The target was the cyanobacterial small ribosomal subunit protein uS15: MALLQERKLEIFSEYQKHPTDTGSSDVQVALLTERVNQLTTHLKLHPKDFSSRRSLLKIIGQRKRLLAYVRNQDRAHYKQLIQSLGVRG

The starting binder was a nanobody, numbered here sequentially along its chain: QVQLVESGGGLVQPGGSLRLSCAASGSISSFALMGWYRQAPGEQRESVASMIGESFARYADSVKGRFTISRDNAKNTVALQMNSLKPEDTAVYYCHAKGWRGDRVVNYWGQGTQVTVSS

The two are predicted to dock like this:
């Protein structure tokens, strides 16, 4: 069985040249946004899948906190990121 | 299953231009990120450019102003326009995509295309 957390850390390390780069936060927001979109689509087809609904709410909360961090670091960068991902839409 | 196929590599003189293209196939309507890495002989693979969503691009400092990444989400393609090429840009260039498959974050890689900048 692959270790999901270890795989995520390995993936971020390969993508990022520097661990403290704000680009790591951008990648995490993008991943969470893709997951939100997948779960939203799933729940349109399976509206009584309460386990997936709970997961969706958790992920939205995680993304909100990370986006607040990004905004606090660079507001112009934050605006470009959310526009690119369609988060405000 | 996702498959990435690169094209556009080749031999070019210093100062020249190349356009790399990468087509993604399979269940791929929702990649979080697509981009390009490169690896020169004896070096580590490094990020060259990446695009999050439809319009947010990032570039390595060594290529800023010379390279332009673009994405066509309708066709699931990503391209890298490389201008003002230098011998230091010589490397194998890899298409990269990142997204979820089930509960897992997955990186997808192409086979690579050689770019050689030489007189």
């Amino acid at each position: 069985m692959a270790l999901l957390q270890e795989r995520k850390l390995e993936i971020f390390s390969e993508y990022q040249k520097h661990p403290t780069d704000t680009g790591s936060s951008d990648v995490q927001v993008a991943l969470l946004t893709e997951r939100v979109n997948q779960l939203t689509t799933h729940l349109k087809l399976h509206p009584k899948d309460f386990s997936s609904r709970r997961s969706l709410l958790k992920i939205i909360g995680q993304r909100k906190r990370l986006l607040a961090y990004v905004r606090n670091q660079d507001r112009a960068h934050y605006k470009q990121l959310i526009q690119s991902l369609g988060v405000r839409g | 299953q996702v498959q990435l196929v690169e094209s556009g590599g080749g031999l070019v003189q210093p100062g020249g231009s190349l356009r790399l293209s990468c087509a993604a196939s399979g269940s791929i309507s929702s990649f979080a990120l697509m981009g390009w890495y490169r690896q020169a002989p004896g070096e580590q693979r490094e990020s060259v450019a990446s695009m999050i969503g439809e319009s947010f691009a990032r570039y390595a400092d060594s290529v800023k102003g010379r390279f332009t990444i673009s994405r066509d989400n309708a066709k699931n393609t990503v391209a890298l326009q490389m201008n003002s090429l230098k011998p230091e840009d010589t490397a194998v260039y890899y298409c990269h995509a990142k997204g979820w498959r089930g509960d897992r974050v997955v990186n997808y890689w192409g086979q690579g295309t050689q770019v050689t900048v030489s007189s």

The site lay mainly on the target's helices. The binder's CDR1 and CDR3 gathered around target L31, with W100 also against E34 and R35. In CDR2, I52 and F56 covered a neighboring surface including target V27, L81 and L85, while R58 paired with target D21 and D26. All structures and changes in binding described here were computed, not measured. Each round's swaps were made in the baseline, the best design so far.

## Round 1: D103->V

D103->V in CDR3 was predicted to be deleterious. The aspartate had formed a salt bridge with target R35, which valine cannot do, and the variant could not be placed reliably. That charge pair may have helped steady this particular design.

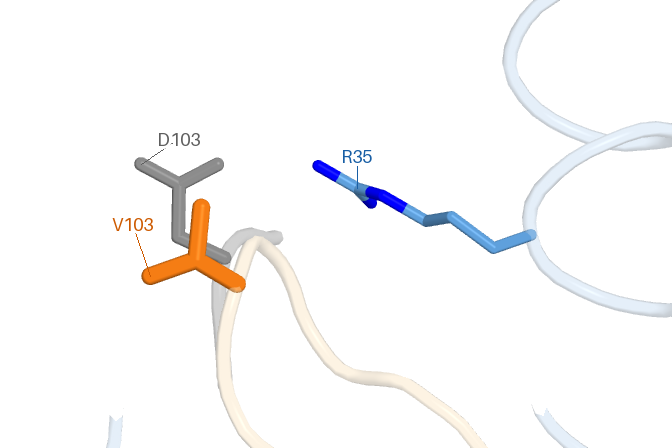
D103->V near target R35, with the old side chain in gray, the new in orange and target residues in blue. The close-ups each come from a single predicted structure, whose polar contacts are dashed; only those that persist from model to model count as bonds in the text.

## Round 2: A32->N, F56->Y, R58->D

Together, A32->N, F56->Y and R58->D were predicted to be strongly deleterious. No dependable binding mode emerged. A32 had nestled against target A30, L31 and E34, and F56 against H77, Q80 and L81; both became more polar. R58->D probably also turned attraction to target D21 and D26 into repulsion.

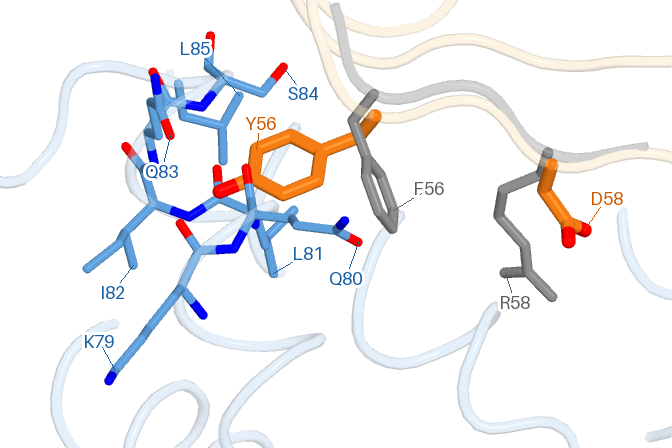
F56->Y and R58->D overlaid on the earlier pose, near target Q80, L81, S84 and L85.

## Round 3: S29->Y, L33->V, K98->L

The combination of S29->Y, L33->V and K98->L was predicted to be beneficial and became the baseline. The binder shifted, and V33 in CDR1 settled against target V27, which leucine had only grazed. L98 in CDR3 kept lysine's contact with target L31, though not V27. Position 29 made no lasting contact either way. Removing a charge from this hydrophobic patch may have helped, but no swap was isolated.

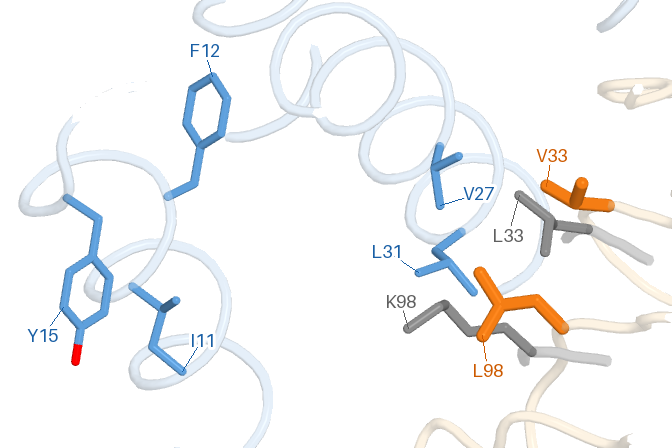
K98->L and L33->V near target F12, V27 and L31.

## Round 4: D103->V

In the new baseline, D103->V was predicted to be neutral and was not kept. The salt bridge to target R35 gave way to a glancing contact. The improved design apparently depended less on that bridge.

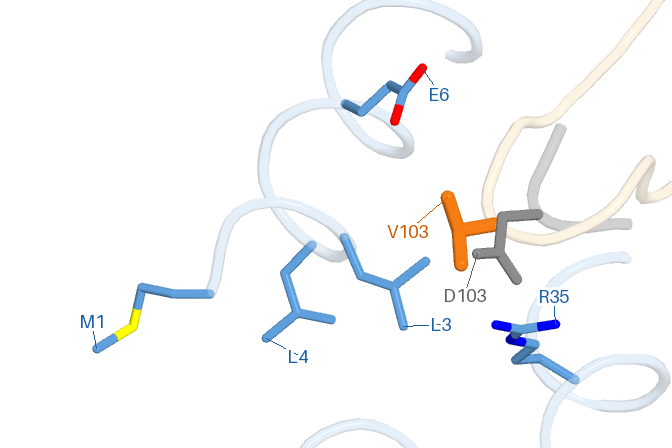
D103->V near target L3, L4, E6 and R35.

## Round 5: V33->T, I52->V, L98->I

Little changed with V33->T, I52->V and L98->I, a set predicted to be neutral and left behind. The more polar T33 only brushed target V27. V52 still lay against target D26 and hydrogen-bonded to S84 through its backbone, and I98 still met target L31. These positions seemed to tolerate similar branched side chains.

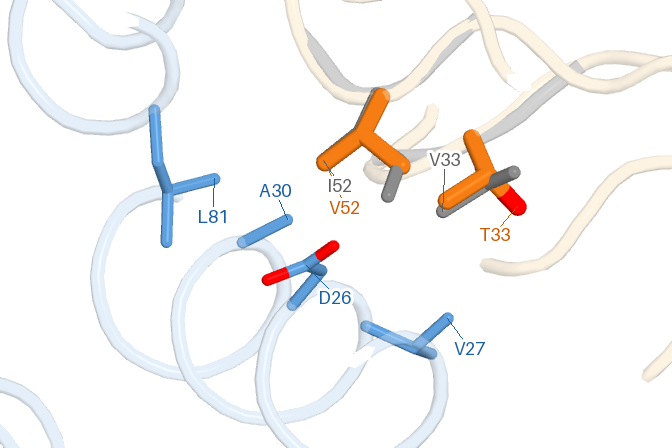
I52->V and V33->T near target D26, V27, A30 and L81.

## Round 6: S30->A, G53->Q, G102->A

The swaps S30->A, G53->Q and G102->A were predicted to be deleterious. Alanine lacked the hydroxyl of S30 in CDR1, and the hydrogen bond to target E34 vanished. Q53 added packing against target S84 and L85, but its neighbors I52 and E54 lost their backbone bonds to S84. A102 kept the backbone bond to target R35. The lost hydrogen bonds plausibly outweighed the gains.

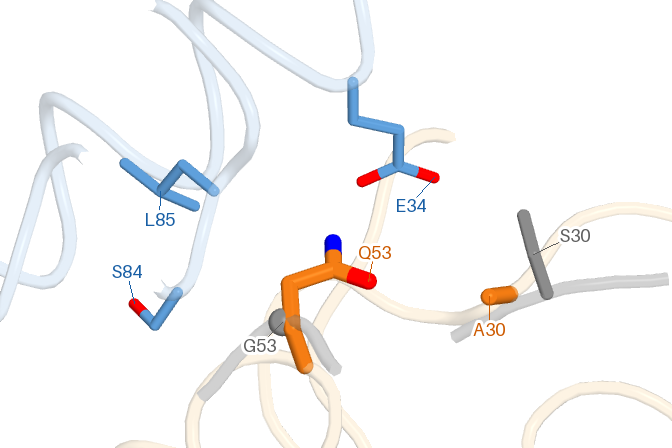
G53->Q and S30->A near target E34, S84 and L85.

## Round 7: I52->F, R58->Y, L98->W

A strongly deleterious effect was predicted for I52->F, R58->Y and L98->W. The complex could not be modelled with confidence. Larger rings may have crowded the places where I52 met target D26 and L98 met target L31, and tyrosine could not replace the salt bridge from R58 to D26.

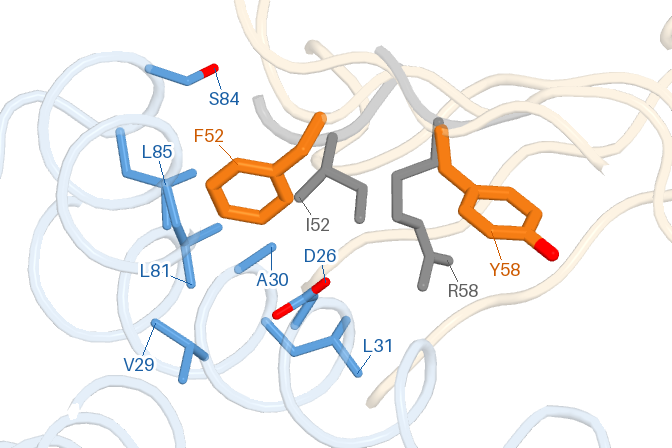
I52->F and R58->Y overlaid on the earlier pose, near target D26, A30, L81 and L85.

## Round 8: G53->F, R104->F, V105->Y

G53->F, R104->F and V105->Y were jointly predicted to be strongly deleterious. G53 had skimmed target S84 and L85, V105 had rested on target L31, and R104 had no stable partner. The variant's position was uncertain, so crowding by the new rings remained only a possible cause.

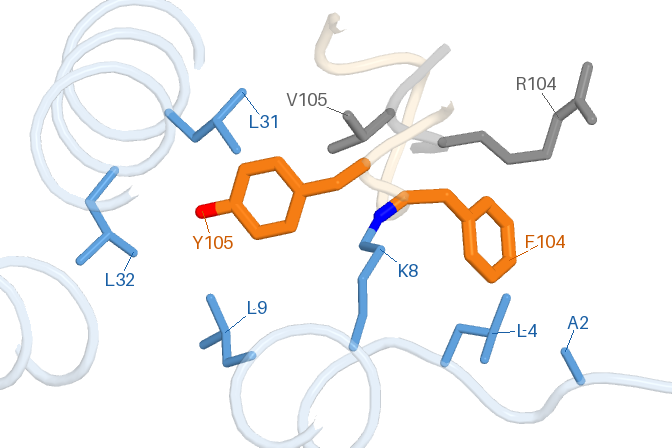
V105->Y and R104->F near target L4, K8, L9 and L31.

## Round 9: S55->L, W100->R, D103->E

With S55->L, W100->R and D103->E, the change was predicted to be strongly deleterious. No reliable complex formed in the model. W100 had spread across target L31, E34 and R35 and hydrogen-bonded to the backbone of L31. Arginine lacks that broad ring and might repel R35. It was a likely suspect, although the swaps also involved S55, bonded through its backbone to target S84, and the salt bridge at 103.

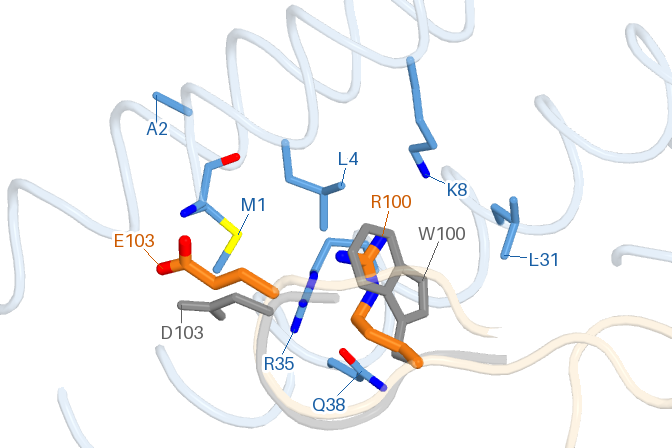
W100->R and D103->E overlaid on the earlier pose, near target K8, L31, R35 and Q38.

## Round 10: E54->K

Alone, E54->K in CDR2 was predicted to be beneficial, and it was carried forward. Glutamate and lysine made the same backbone hydrogen bonds to target S84, so the contacts did not explain the gain.

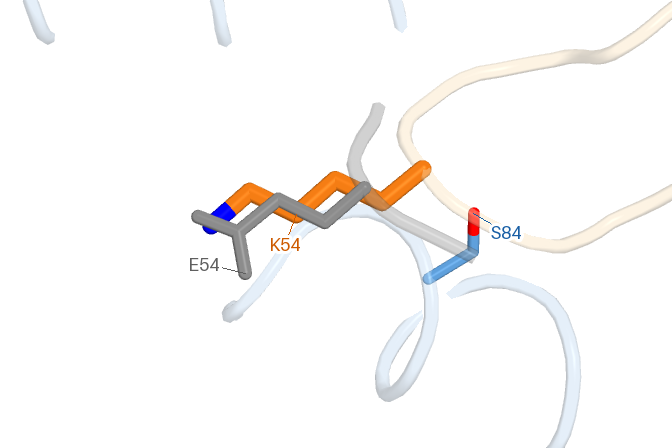
E54->K near target S84.

## Round 11: S30->G, I52->E, G99->V

The set S30->G, I52->E and G99->V was predicted to be strongly deleterious. Its placement was unreliable. Glutamate at 52 would put a negative charge beside target D26, glycine at 30 removed the hydroxyl that had engaged target E34, and valine added bulk where G99 had grazed target L31. Any of these could have contributed.

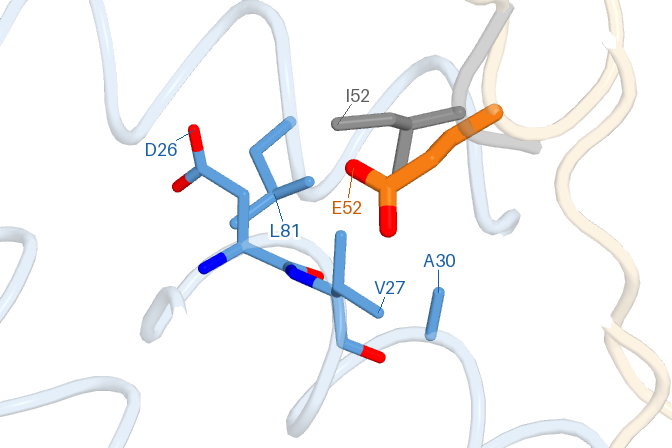
I52->E overlaid on the earlier pose, near target D26, V27, A30 and L81.

## Round 12: V33->P, S55->Q, R104->Y

Combining V33->P, S55->Q and R104->Y was predicted to be strongly deleterious. The binder moved: position 33 left target V27 for A30 and L31, position 55 lost its backbone bond to target S84, and position 104 traded target K8 for R7. Binder S30 and A32 also lost contacts. Proline may have distorted CDR1, and new packing by Y29 and F31 apparently did not compensate.

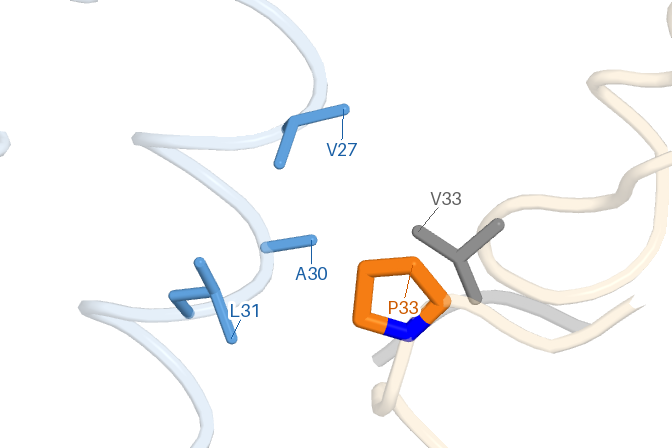
V33->P near target V27, A30 and L31.

## Round 13: S30->P, G102->D, N107->D

S30->P, G102->D and N107->D were predicted to be deleterious as a group. In a shifted pose, D107 in CDR3 gained a salt bridge with target R7. However, position 30 lost its hydrogen bond to target E34, and position 102 its backbone bond to target R35. Those losses may have cost more than the bridge returned.

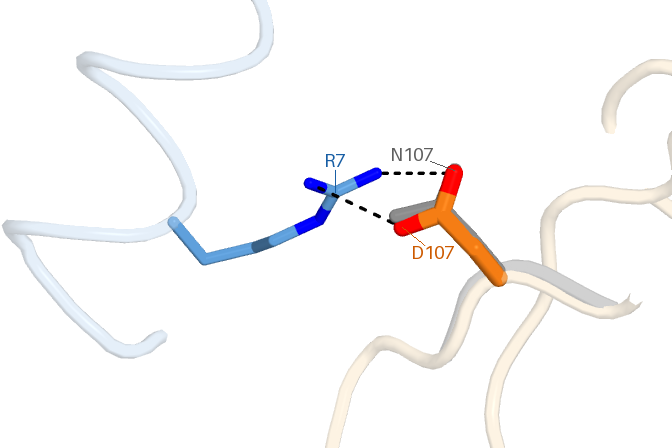
N107->D near target R7, with the old binder overlaid on the new pose.

## Round 14: L98->D, G102->I, V105->A

For L98->D, G102->I and V105->A, the effect was predicted to be strongly deleterious. The model found no convincing arrangement. L98 and V105 had both covered target F12 and L31, a hydrophobic surface poorly suited to aspartate and probably underfilled by alanine. Isoleucine may also have strained the loop where G102 bonded to target R35.

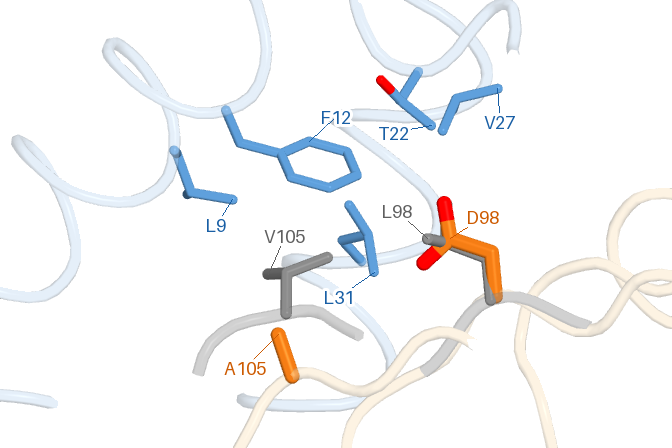
L98->D and V105->A overlaid on the earlier pose, near target F12, T22 and L31.

## Round 15: D103->V

This time D103->V was predicted to be neutral, and the baseline stood. The pose shifted, and valine exchanged the salt bridge to target R35 for light contacts, including target L3, L4 and I11. Binder W100 also reached I11, perhaps offsetting the loss.

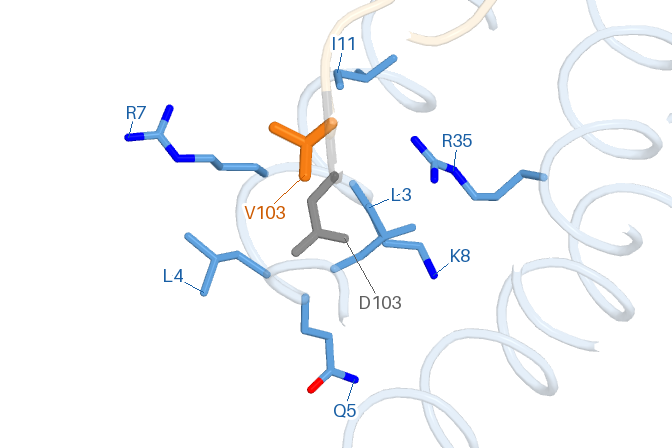
D103->V near target L3, L4, R7, I11 and R35.

## Round 16: S30->P, F56->G, R58->K

Taken together, S30->P, F56->G and R58->K were predicted to be deleterious. Proline again gave up the hydrogen bond to target E34. Glycine had no side chain to cover target H77 and Q80, and lysine failed to keep arginine's salt bridge with target D21. Backbone bonds from CDR2 to target S84 also disappeared, suggesting a loosened loop.

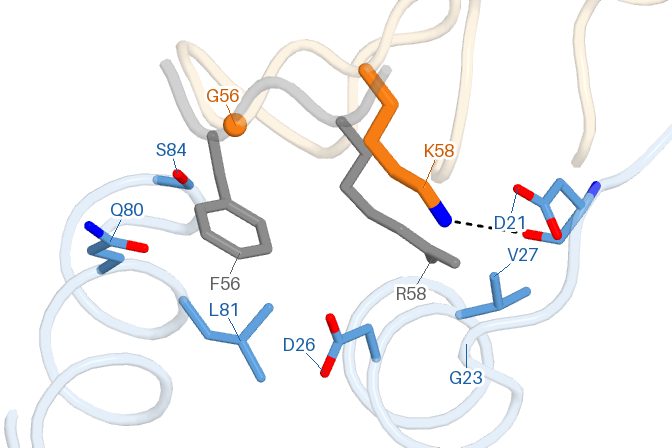
F56->G and R58->K near target D21, D26, Q80 and S84.

## Round 17: V33->L, K54->G, N107->D

The prediction for V33->L, K54->G and N107->D was a deleterious change. The binder shifted, L33 made only slight contact with target V27, and G54 lost the backbone bonds to target S84, possibly through added flexibility. D107 merely grazed target T20 and T22, without a salt bridge.

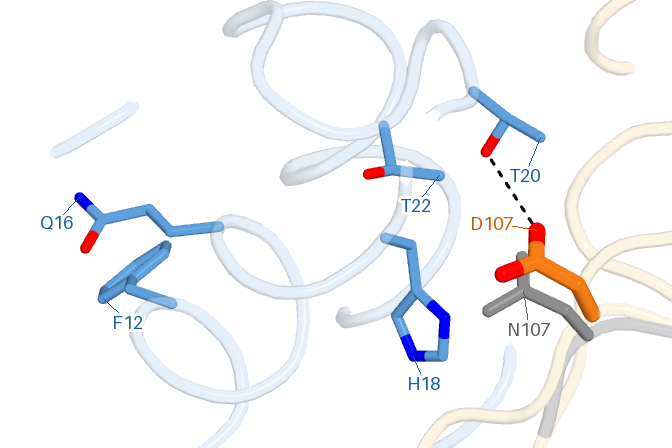
N107->D near target Q16, T20 and T22.

## Round 18: F56->L, D103->V, N107->D

F56->L, D103->V and N107->D were predicted to be beneficial together and were kept. L56 still met target H77, exchanged Q80 for hydrophobic L81, and retained the backbone bond to S84. V103 gave up the salt bridge to target R35.

In the shifted pose, CDR3 ran alongside the target's N-terminal strand. D107, previously in faint contact with target Q16 and T20, paired its backbone with Q5 and formed a salt bridge with R7. Binder V105 paired its backbone with target R7, and R101 bridged to target E6. This strand pairing plausibly drove the gain, but no single swap could be credited: D103->V alone had never helped, and N107->D had appeared in deleterious sets.

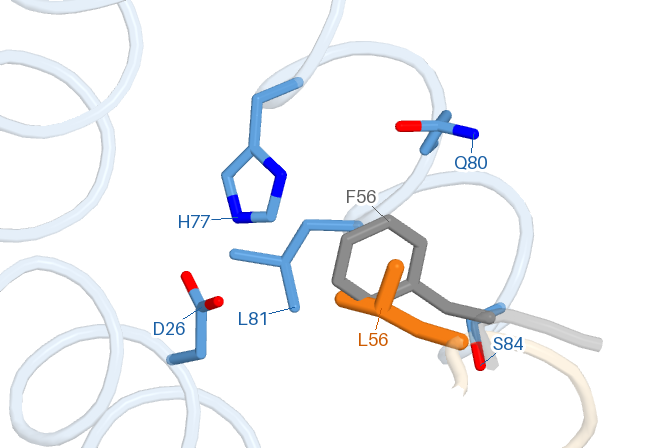
F56->L near target H77, Q80, L81 and S84.

## What the target wants

The best design came from round 18 and was predicted to bind far better than the start: QVQLVESGGGLVQPGGSLRLSCAASGSIYSFAVMGWYRQAPGEQRESVASMIGKSLARYADSVKGRFTISRDNAKNTVALQMNSLKPEDTAVYYCHALGWRGVRVVDYWGQGTQVTVSS

It carried S29->Y, L33->V, E54->K, F56->L, K98->L, D103->V and N107->D, and its interface was modelled with confidence.

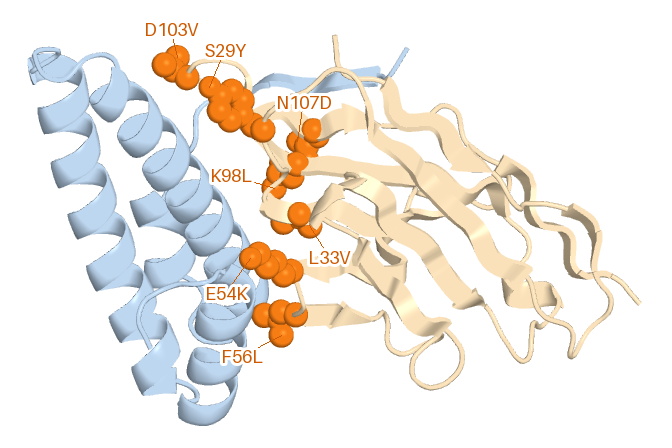
The final complex, with the target in pale blue, the binder in pale orange and side chains that differ from the start as orange spheres.

The predictions favored hydrophobic cover for target V27 and L31: small A32, compact V33, leucine or isoleucine at 98, V105, and the broad ring of W100. They also favored keeping S30 to hydrogen-bond with target E34 and G102 beside target R35.

In CDR2, they favored a branched aliphatic residue at 52, glycine at 53, lysine over glutamate at 54, a hydrophobic side chain at 56, and arginine at 58 near target G23 and its acidic neighbors. Backbone bonds from this loop to target S84 persisted in the best design. That design also paired V105, D107 and framework W109 with the target's N-terminal strand, with R101 and D107 complementing target E6 and R7. The salt bridge at 103 became dispensable.

The predictions argued against acids at 52, 58 or 98, large rings at 52, 53, 98 or 105, proline at 30 or 33, and replacing W100. These warnings came from combined swaps, so each is less certain than the overall pattern.